# Nanobody substitutions against CqsS

The target is the CAI-1 autoinducer sensor kinase/phosphatase CqsS from Pseudomonadota.

Target sequence: MPPLQQKPQQVLVVDDNKSVGDAFAALLDKLGYQHELCDSPERALQKLLRRPYDALLLDLQMPGIDGAALARQLRNRRGPNRHVPIIGISAYTPEQLTADQRALFDNYLMKPVRLDALSSALAEVFPAKD

Starting nanobody, numbered sequentially: QVQLVETGGGLVQAGGSLRLSCAASGNFDDLLAWGWFRQAPGKQRELVAAITLFGRTKYADSVKGRFTISRDNTKGSVYLQMNSLKPEDTAVYYCAASEFIDDEDDYDYWGRGTQVTVSS

The two are predicted to dock like this:
């Protein structure tokens, strides 16, 4: 086992469906990522304004709010996560988003999310390693 | 530091309408929640309506369908439209705002209040 010289990457999951959030938590555990679950875009923004995360998994179909609204707020504010990689999560294809919405996300996953798809999407948004 | 100032209170007959306004000054860019509270003489202060940065609202059961909270993002202002007013709505109304979202109606900043009086 190599020396532990880096902390595990921390992923914030924003989805108002508890079953989906728990499924993401289980997948992230299997992949070796640390995670927090958040069921409210307001509470997620509060967390994101106060401490850094390595990636954000963001549900685009939360009732009563456009998921892109959270991403837009985050990009337009000063803070530790202004440039955090954002992976959009949806039951629909990326072609159903406007160009402005697509520009807010660094990657995109369709529900239901599989382990290999999540692993690949996260690997694509992190900086390249030697 | 944020300062909140309410306007729009006054005397109105039952069945009438009023619109309360709350203006924010200072460093209000970090606010995440706004609320209107009221306190009648001899009663505890109660939440009337609340709204978040993302537009999610909640209302006291006693005002649902009659009152509407709204917000102007560009001006840092929040409003309470009060329709079908009843004598029971008579109270001092307070604007409140917070940099936090919690379940306990615990707000960081408070206005001084504006009197609303509804005559029968």
């Amino acid at each position: 086992m190599p020396p532990l010289q880096q902390k595990p990457q921390q992923v914030l999951v924003v989805d108002d469906n508890k079953s989906v959030g728990d499924a993401f938590a289980a997948l992230l555990d299997k992949l070796g990522y640390q995670h927090e679950l958040c069921d409210s875009p307001e509470r997620a923004l509060q967390k994101l304004l106060r401490r850094p995360y390595d990636a954000l998994l963001l549900d685009l179909q939360m009732p009563g709010i456009d998921g892109a609204a959270l991403a837009r707020q985050l990009r337009n504010r000063r803070g530790p996560n202004r440039h955090v990689p954002i992976i959009g999560i949806s039951a629909y294809t990326p072609e159903q988003l406007t160009a402005d919405q697509r520009a807010l996300f660094d990657n995109y996953l369709m529900k239901p999310v599989r382990l290999d798809a999540l692993s690949s999407a996260l690997a694509e948004v992190f900086p390249a390693k030697d | 530091q944020v300062q909140l100032v309410e306007t729009g209170g006054g005397l109105v007959q039952a069945g009438g309408s009023l619109r309360l306004s709350c203006a924010a000054s200072g460093n209000f860019d970090d606010l995440l929640a706004w609320g209107w509270f009221r306190q009648a003489p001899g009663k505890q202060r109660e939440l009337v309506a609340a709204i978040t940065l993302f537009g999610r609202t909640k209302y006291a059961d006693s005002v649902k369908g009659r009152f509407t909270i709204s917000r102007d993002n560009t001006k840092g202002s929040v409003y309470l439209q009060m329709n079908s007013l009843k004598p029971e709505d008579t109270a001092v109304y307070y604007c409140a705002a917070s940099e936090f979202i919690d379940d306990e109606d615990d707000y960081d900043y408070w206005g001084r209040g504006t009197q609303v009086t509804v005559s029968s």

All structures and binding effects here are computed estimates, untested by experiment.

## Design 1: L53Q and R56E

Leu53 and Arg56 sit in the binder's CDR2 loop, with unknown contacts because the starting design has no reliable placement on the target. Introducing L53Q and R56E is predicted to lower affinity. The variant cannot be placed reliably either, so contacts offer no explanation. The start remains the running best.

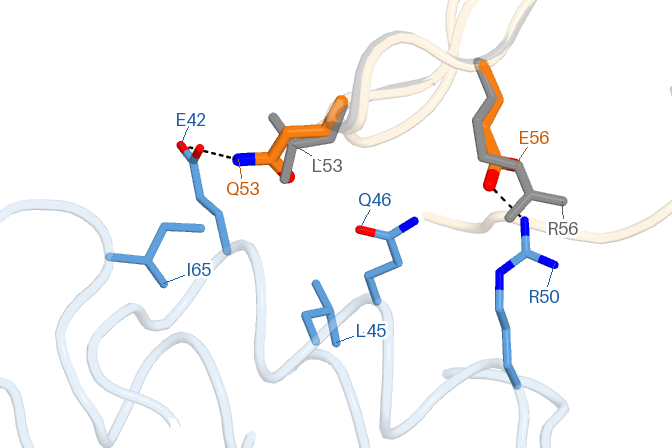
L53Q and R56E near target Glu42, Leu45 and Ile65, with the old binder laid onto the new pose (old side chains gray, new orange, target residues blue). In every panel, a dashed line is a polar contact in that particular model; the description keeps to bonds found in a majority of the models.

## Design 2: L53P and I101V

Binder Leu53 and CDR3 residue Ile101 have no assignable contacts. With L53P and I101V in place, predicted binding is stronger than for the running best. A defined interface appears: Pro53 rests on target Leu45 and Val101 on target Glu42, while backbone hydrogen bonds link them to Gln73 and Gln46, respectively. Proline may stiffen CDR2, or the smaller valine may fit better, but their effects cannot be separated. Both carry forward.

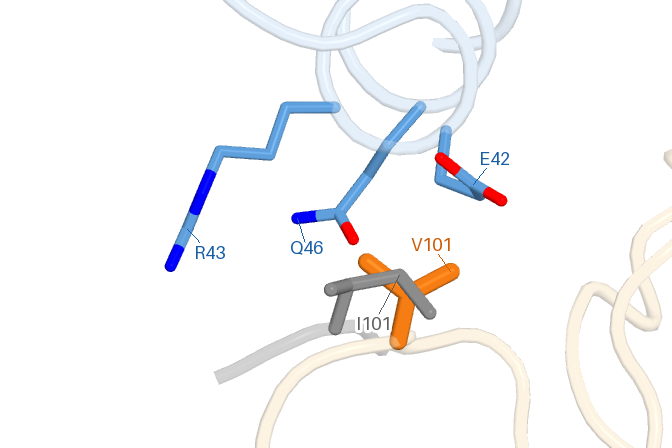
I101V beside target Glu42, Arg43 and Gln46.

## Design 3: L31M

Leu31 in CDR1 makes a backbone hydrogen bond to target Arg77. The predicted binding outlook for L31M is likely positive. Met31 has no persistent contact, and binder Pro53 and Arg56 lose their packing against target Leu45 and Glu42, respectively. These losses do not explain the gain. Met31 is kept.

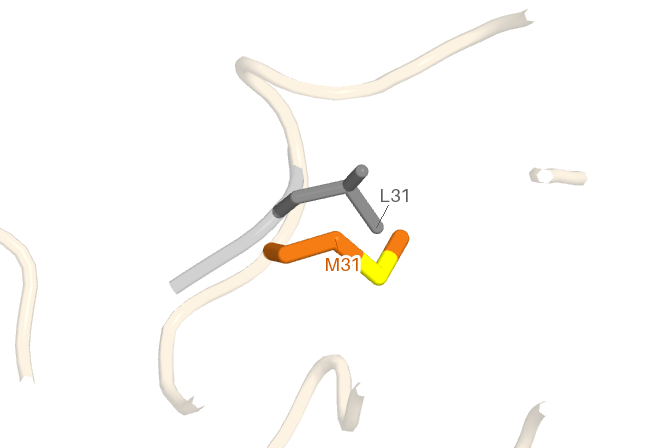
L31M, with no target residue near enough to draw.

## Design 4: D29E

Asp29 in CDR1 forms a backbone hydrogen bond with target Arg77. Note: D29E is expected to leave the complex about as stable. Glu29 retains the bond, which probably depends little on side-chain length. Asp29 stays.

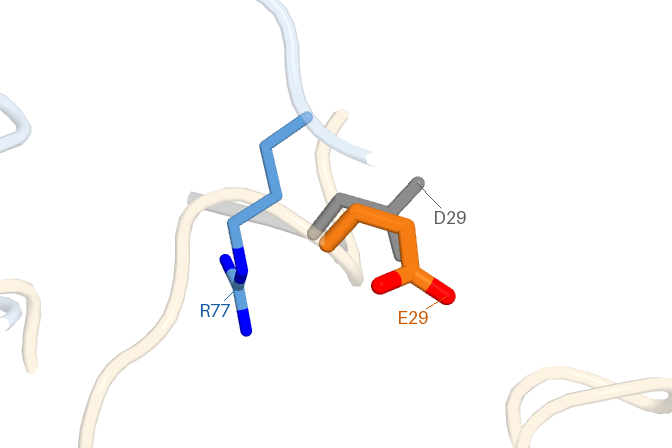
D29E beside target Arg77.

## Design 5: T52S and F54I

In CDR2, Thr52 lies against target Glu42 and hydrogen-bonds to it, while Phe54 nestles among target Pro41, Glu42, Leu45, Ala69, Leu70 and Gln73. Introducing T52S and F54I is predicted to lower affinity sharply. The binder loses its defined placement. Isoleucine may not fill the largely nonpolar patch as the ring does, and serine lacks threonine's methyl group. Either could be responsible, and neither is kept.

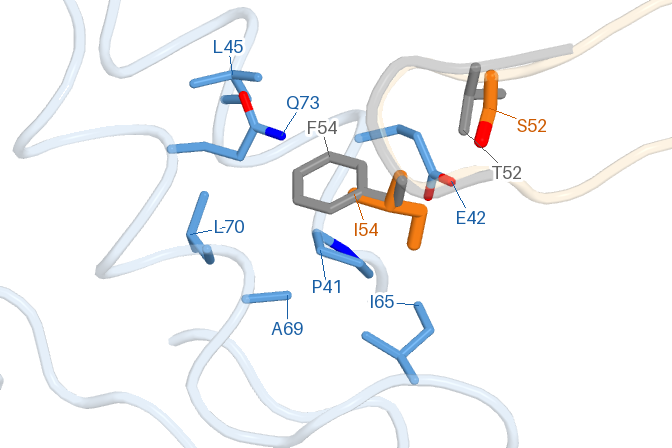
T52S and F54I laid onto the earlier design's pose, near target Glu42, Leu45 and Leu70.

## Design 6: R56D and V101N

Binder Arg56 forms a salt bridge with target Glu42 and leans on Ile65. Binder Val101 touches the same glutamate and makes a backbone hydrogen bond to target Gln46. With R56D and V101N in place, predicted binding is far weaker. No dependable pose remains. Aspartate probably repels Glu42, and asparagine may pack poorly where valine sat. Both are dropped.

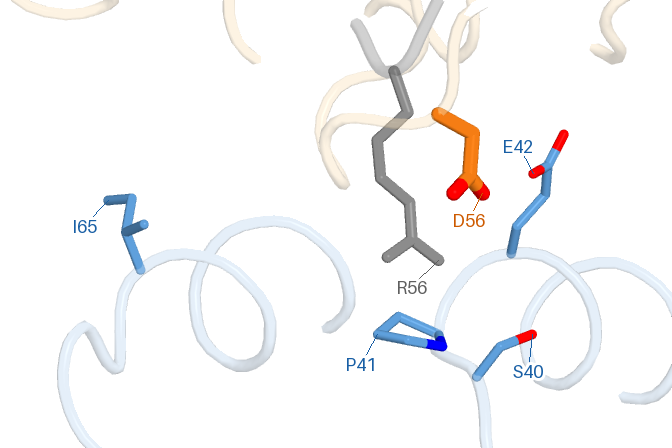
R56D near target Ser40, Pro41, Glu42 and Ile65.

## Design 7: F100D

Phe100 in CDR3 lies against target Arg50. For F100D, the modeled binding outlook is likely positive. Asp100 forms a salt bridge with that arginine, suggesting that a complementary charge suits it better than an aromatic ring. Asp100 carries forward.

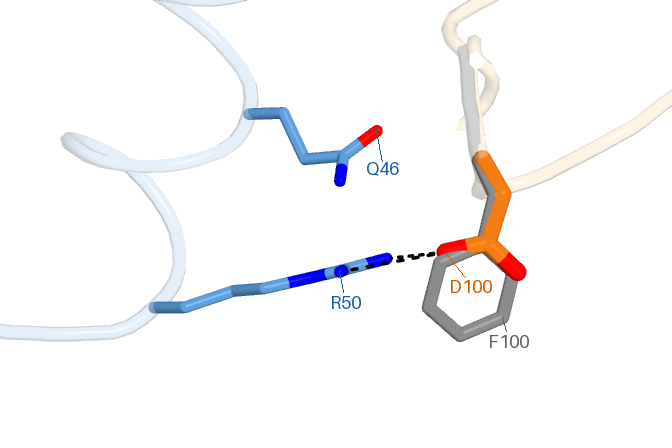
F100D beside target Gln46 and Arg50.

## Design 8: D30N and P53V

Asp30 in CDR1 grazes target Arg77. Binder Pro53 again rests on target Leu45, with a backbone hydrogen bond to Gln73. Note: D30N with P53V is expected to strengthen the complex. Asn30 brushes target Leu49, and Val53 keeps the Leu45 contact without the hydrogen bond. Binder Asp100 also loses its salt bridge. The contacts do not account for the improvement, and both substitutions are kept.

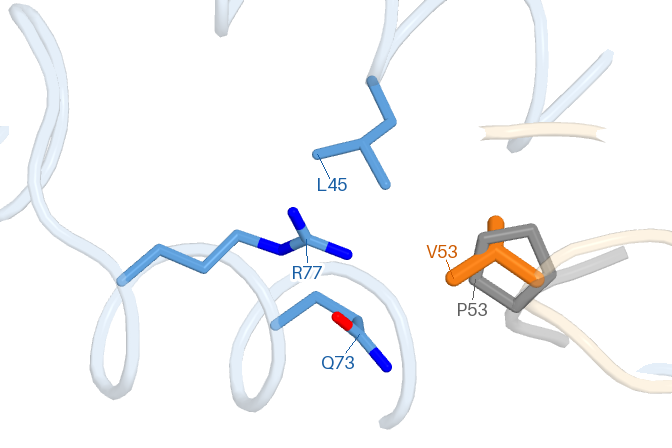
P53V near target Leu45, Gln73 and Arg77.

## Design 9: T52D

Binder Thr52 holds target Glu42 through packing and a hydrogen bond. Introducing T52D is predicted to lower affinity greatly. Asp52 has no lasting contact, although binder Val53 gains a backbone hydrogen bond to target Gln73. Repulsion between the carboxylates probably compounds the loss of threonine's interactions. Thr52 stays.

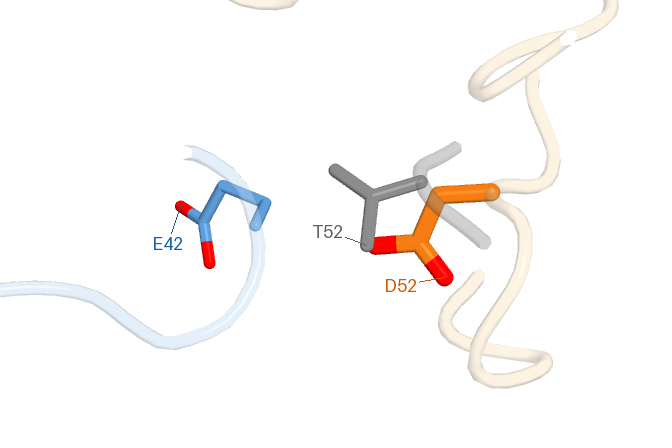
T52D beside target Glu42.

## Design 10: T52H

The substitution again replaces binder Thr52, the hydrogen-bond partner of target Glu42. With T52H in place, predicted binding is weaker than for the running best. His52 only grazes the glutamate. Histidine can donate a hydrogen bond, but its ring may be too bulky to align here. It is not kept.

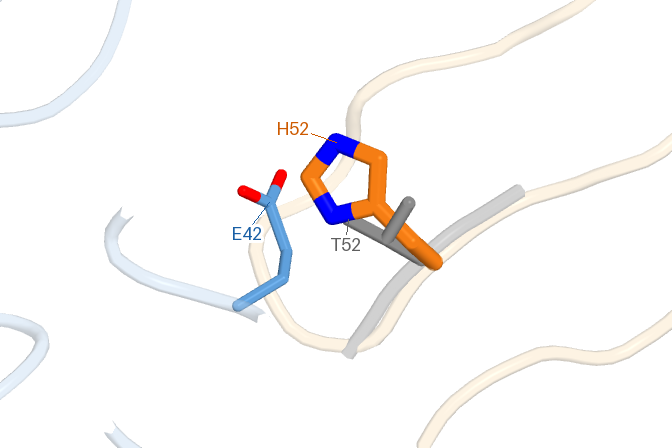
T52H beside target Glu42.

## Design 11: T52V and D100Y

Binder Thr52 hydrogen-bonds to target Glu42, and binder Asp100 now does so to target Gln46. The predicted binding outlook for T52V with D100Y is strongly negative. Val52 still packs against Glu42 and Tyr100 lies along target Gln46 and Arg50, but both hydrogen bonds disappear. Valine has threonine's shape without its hydroxyl, which suggests the hydroxyl matters, though tyrosine may share the blame. Both are dropped.

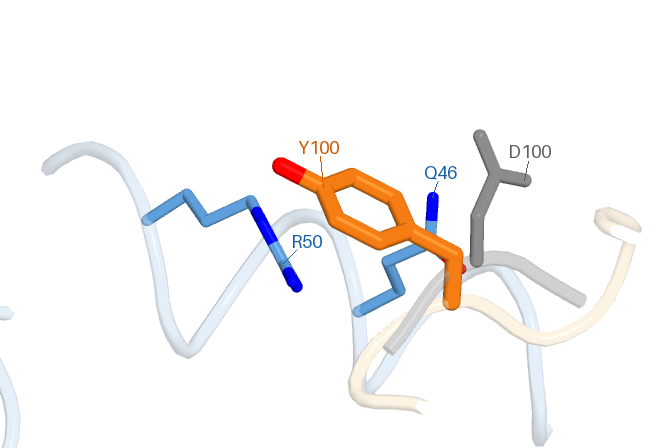
D100Y beside target Gln46 and Arg50.

## Design 12: D29E

Binder Asp29 still has its backbone hydrogen bond to target Arg77. Note: D29E is expected to leave the complex essentially unchanged in this background too. The bond persists, apparently indifferent to the extra methylene. The running best stands.

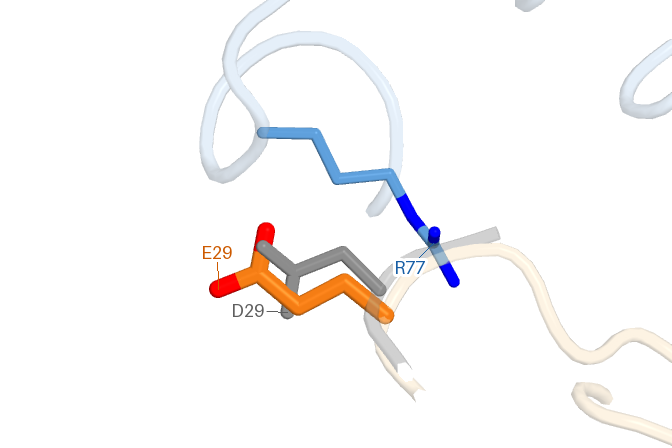
D29E next to target Arg77.

## Design 13: F28T, D29E, M31L and A33L

In CDR1, Phe28, Met31 and Ala33 lack stable target contacts, while Asp29 has its backbone bond to target Arg77. Introducing F28T, D29E, M31L and A33L is predicted to raise affinity. Glu29 keeps the bond, the restored Leu31 brushes Arg77, and Thr28 and Leu33 make no lasting contact. The contacts explain little, so the gain may come from loop shape, with no single substitution identifiable as the cause. All four carry forward.

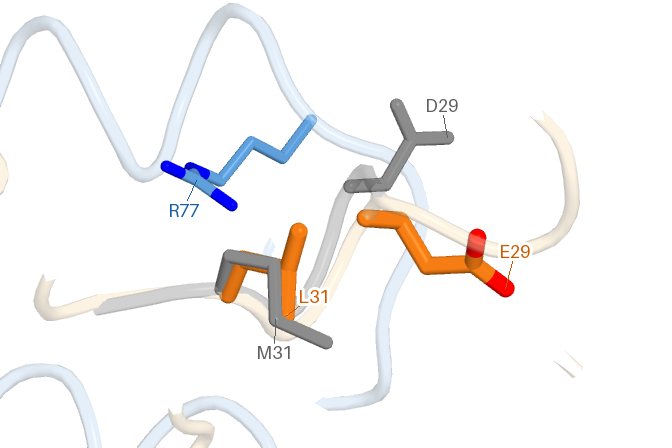
D29E and M31L near target Arg77.

## Design 14: L31H

Binder Leu31 only skims target Arg77. With L31H in place, predicted binding is about the same as for the running best. His31 makes equally faint contact, consistent with a peripheral position. Leu31 stays.

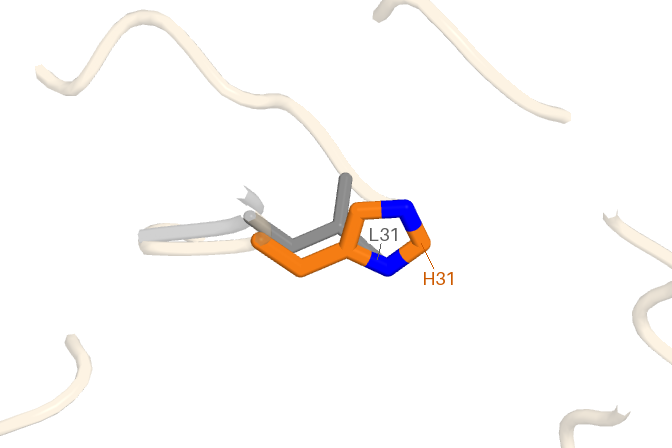
L31H, with no target residue close enough to show.

## Design 15: E99N and D100L

In CDR3, Glu99 makes a backbone hydrogen bond to target Arg50, and Asp100 now just brushes target Gln46. The modeled binding outlook for E99N with D100L is strongly negative. Asn99 loses the bond and grazes Gln46, while Leu100 settles against that glutamine. The loop may have shifted, or leucine may suit this polar surface poorly. Neither is kept.

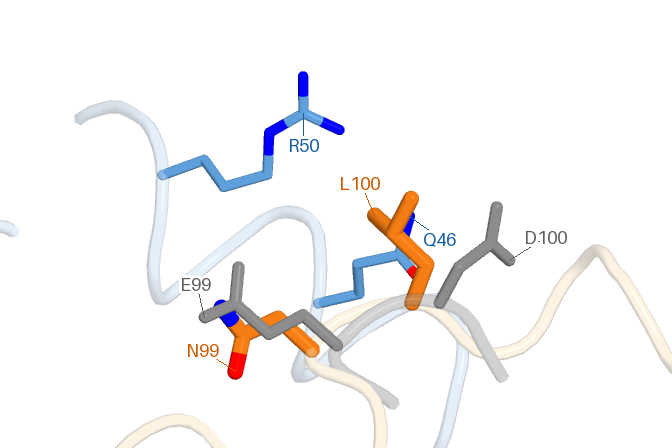
E99N and D100L near target Gln46 and Arg50.

## Design 16: E99R and D106E

Binder Glu99 has its backbone bond to target Arg50, while Asp106, also in CDR3, has no consistent contact. Note: E99R with D106E is expected to leave the complex about as strong. Arg99 preserves the bond despite the charge reversal, and Glu106 remains unengaged. The backbone interaction probably matters more than charge at position 99. The running best stands.

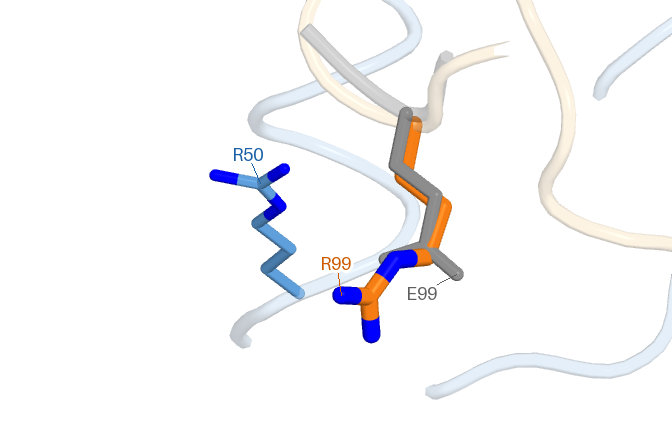
E99R beside target Arg50.

## Design 17: D106E

Binder Asp106, which has no stable partner on the target, now changes alone. Introducing D106E is predicted to keep affinity about level. Glu106 finds no partner either, probably because this position lies outside the interface. Asp106 stays.

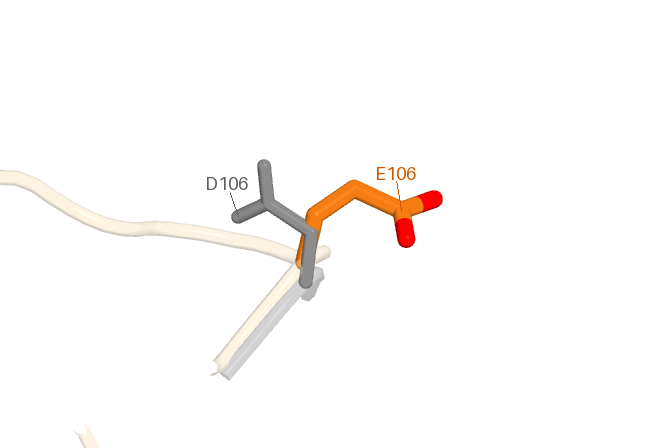
D106E, with no target residue within drawing range.

## Design 18: E29K, T52R, F54G and V101I

Binder Glu29 bonds through its backbone to target Arg77, and binder Thr52 holds target Glu42. Binder Phe54 covers its nonpolar patch, now including target Ile65. Binder Val101 rests on target Glu42 and Arg43, with a backbone bond to Gln46. With all four substitutions in place, predicted binding is far weaker. The binder can no longer be placed reliably. Losing the ring and crowding position 52 are plausible causes, though neither is isolated. All four are dropped.

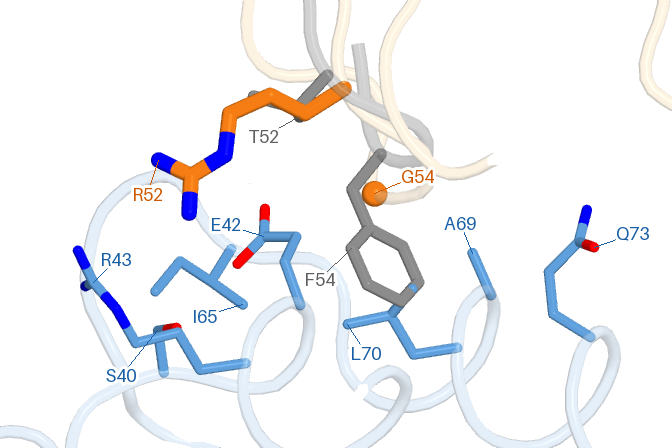
F54G and T52R near target Glu42, Arg43, Ile65, Leu70 and Gln73.

## Overall best design

Design 13 is the overall best, with a confidently modeled interface and far better predicted binding than the start. It carries F28T, D29E, D30N, A33L, P53V, F100D and I101V.

Final sequence: QVQLVETGGGLVQAGGSLRLSCAASGNTENLLLWGWFRQAPGKQRELVAAITVFGRTKYADSVKGRFTISRDNTKGSVYLQMNSLKPEDTAVYYCAASEDVDDEDDYDYWGRGTQVTVSS

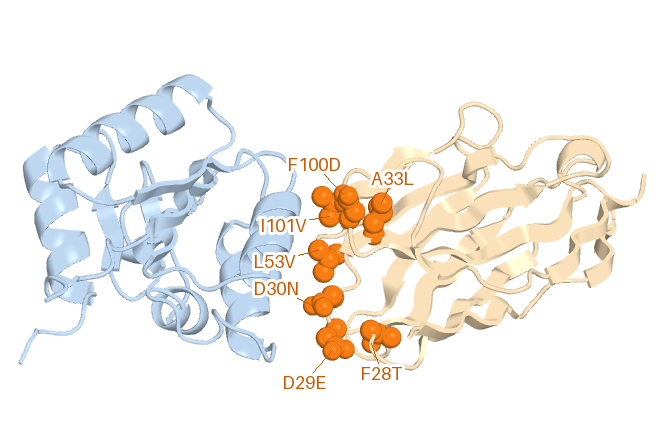
The final complex, with the target pale blue, the binder pale orange and side chains that differ from the start as orange spheres.

## What this target wants from a binder

The predictions favor a CDR2 that covers the target's nonpolar patch and engages its Glu42. Aromatic Phe54 spans the patch around target Leu45, Ile65 and Leu70, with compact, nonpolar Val53 alongside. The small, hydroxyl-bearing Thr52 and positively charged Arg56 hold the glutamate.

In CDR3, the favored design has a small hydrophobic side chain at 101 and an acidic Asp102, never varied, paired with target Arg43. Aspartate is preferred to phenylalanine at 100, although its salt bridge does not persist. In CDR1, Leu32, also never varied, lies against target Leu45, Gln46 and Leu49. Binder positions 29 and 99 make backbone hydrogen bonds to target Arg77 and Arg50 and tolerate some side-chain change.

The predictions argue most directly against an acidic or bulky residue at binder position 52. From combined substitutions only, they also disfavor removing the ring at 54, placing an acid at 56, large hydrophobic side chains at 100 and a polar one at 101.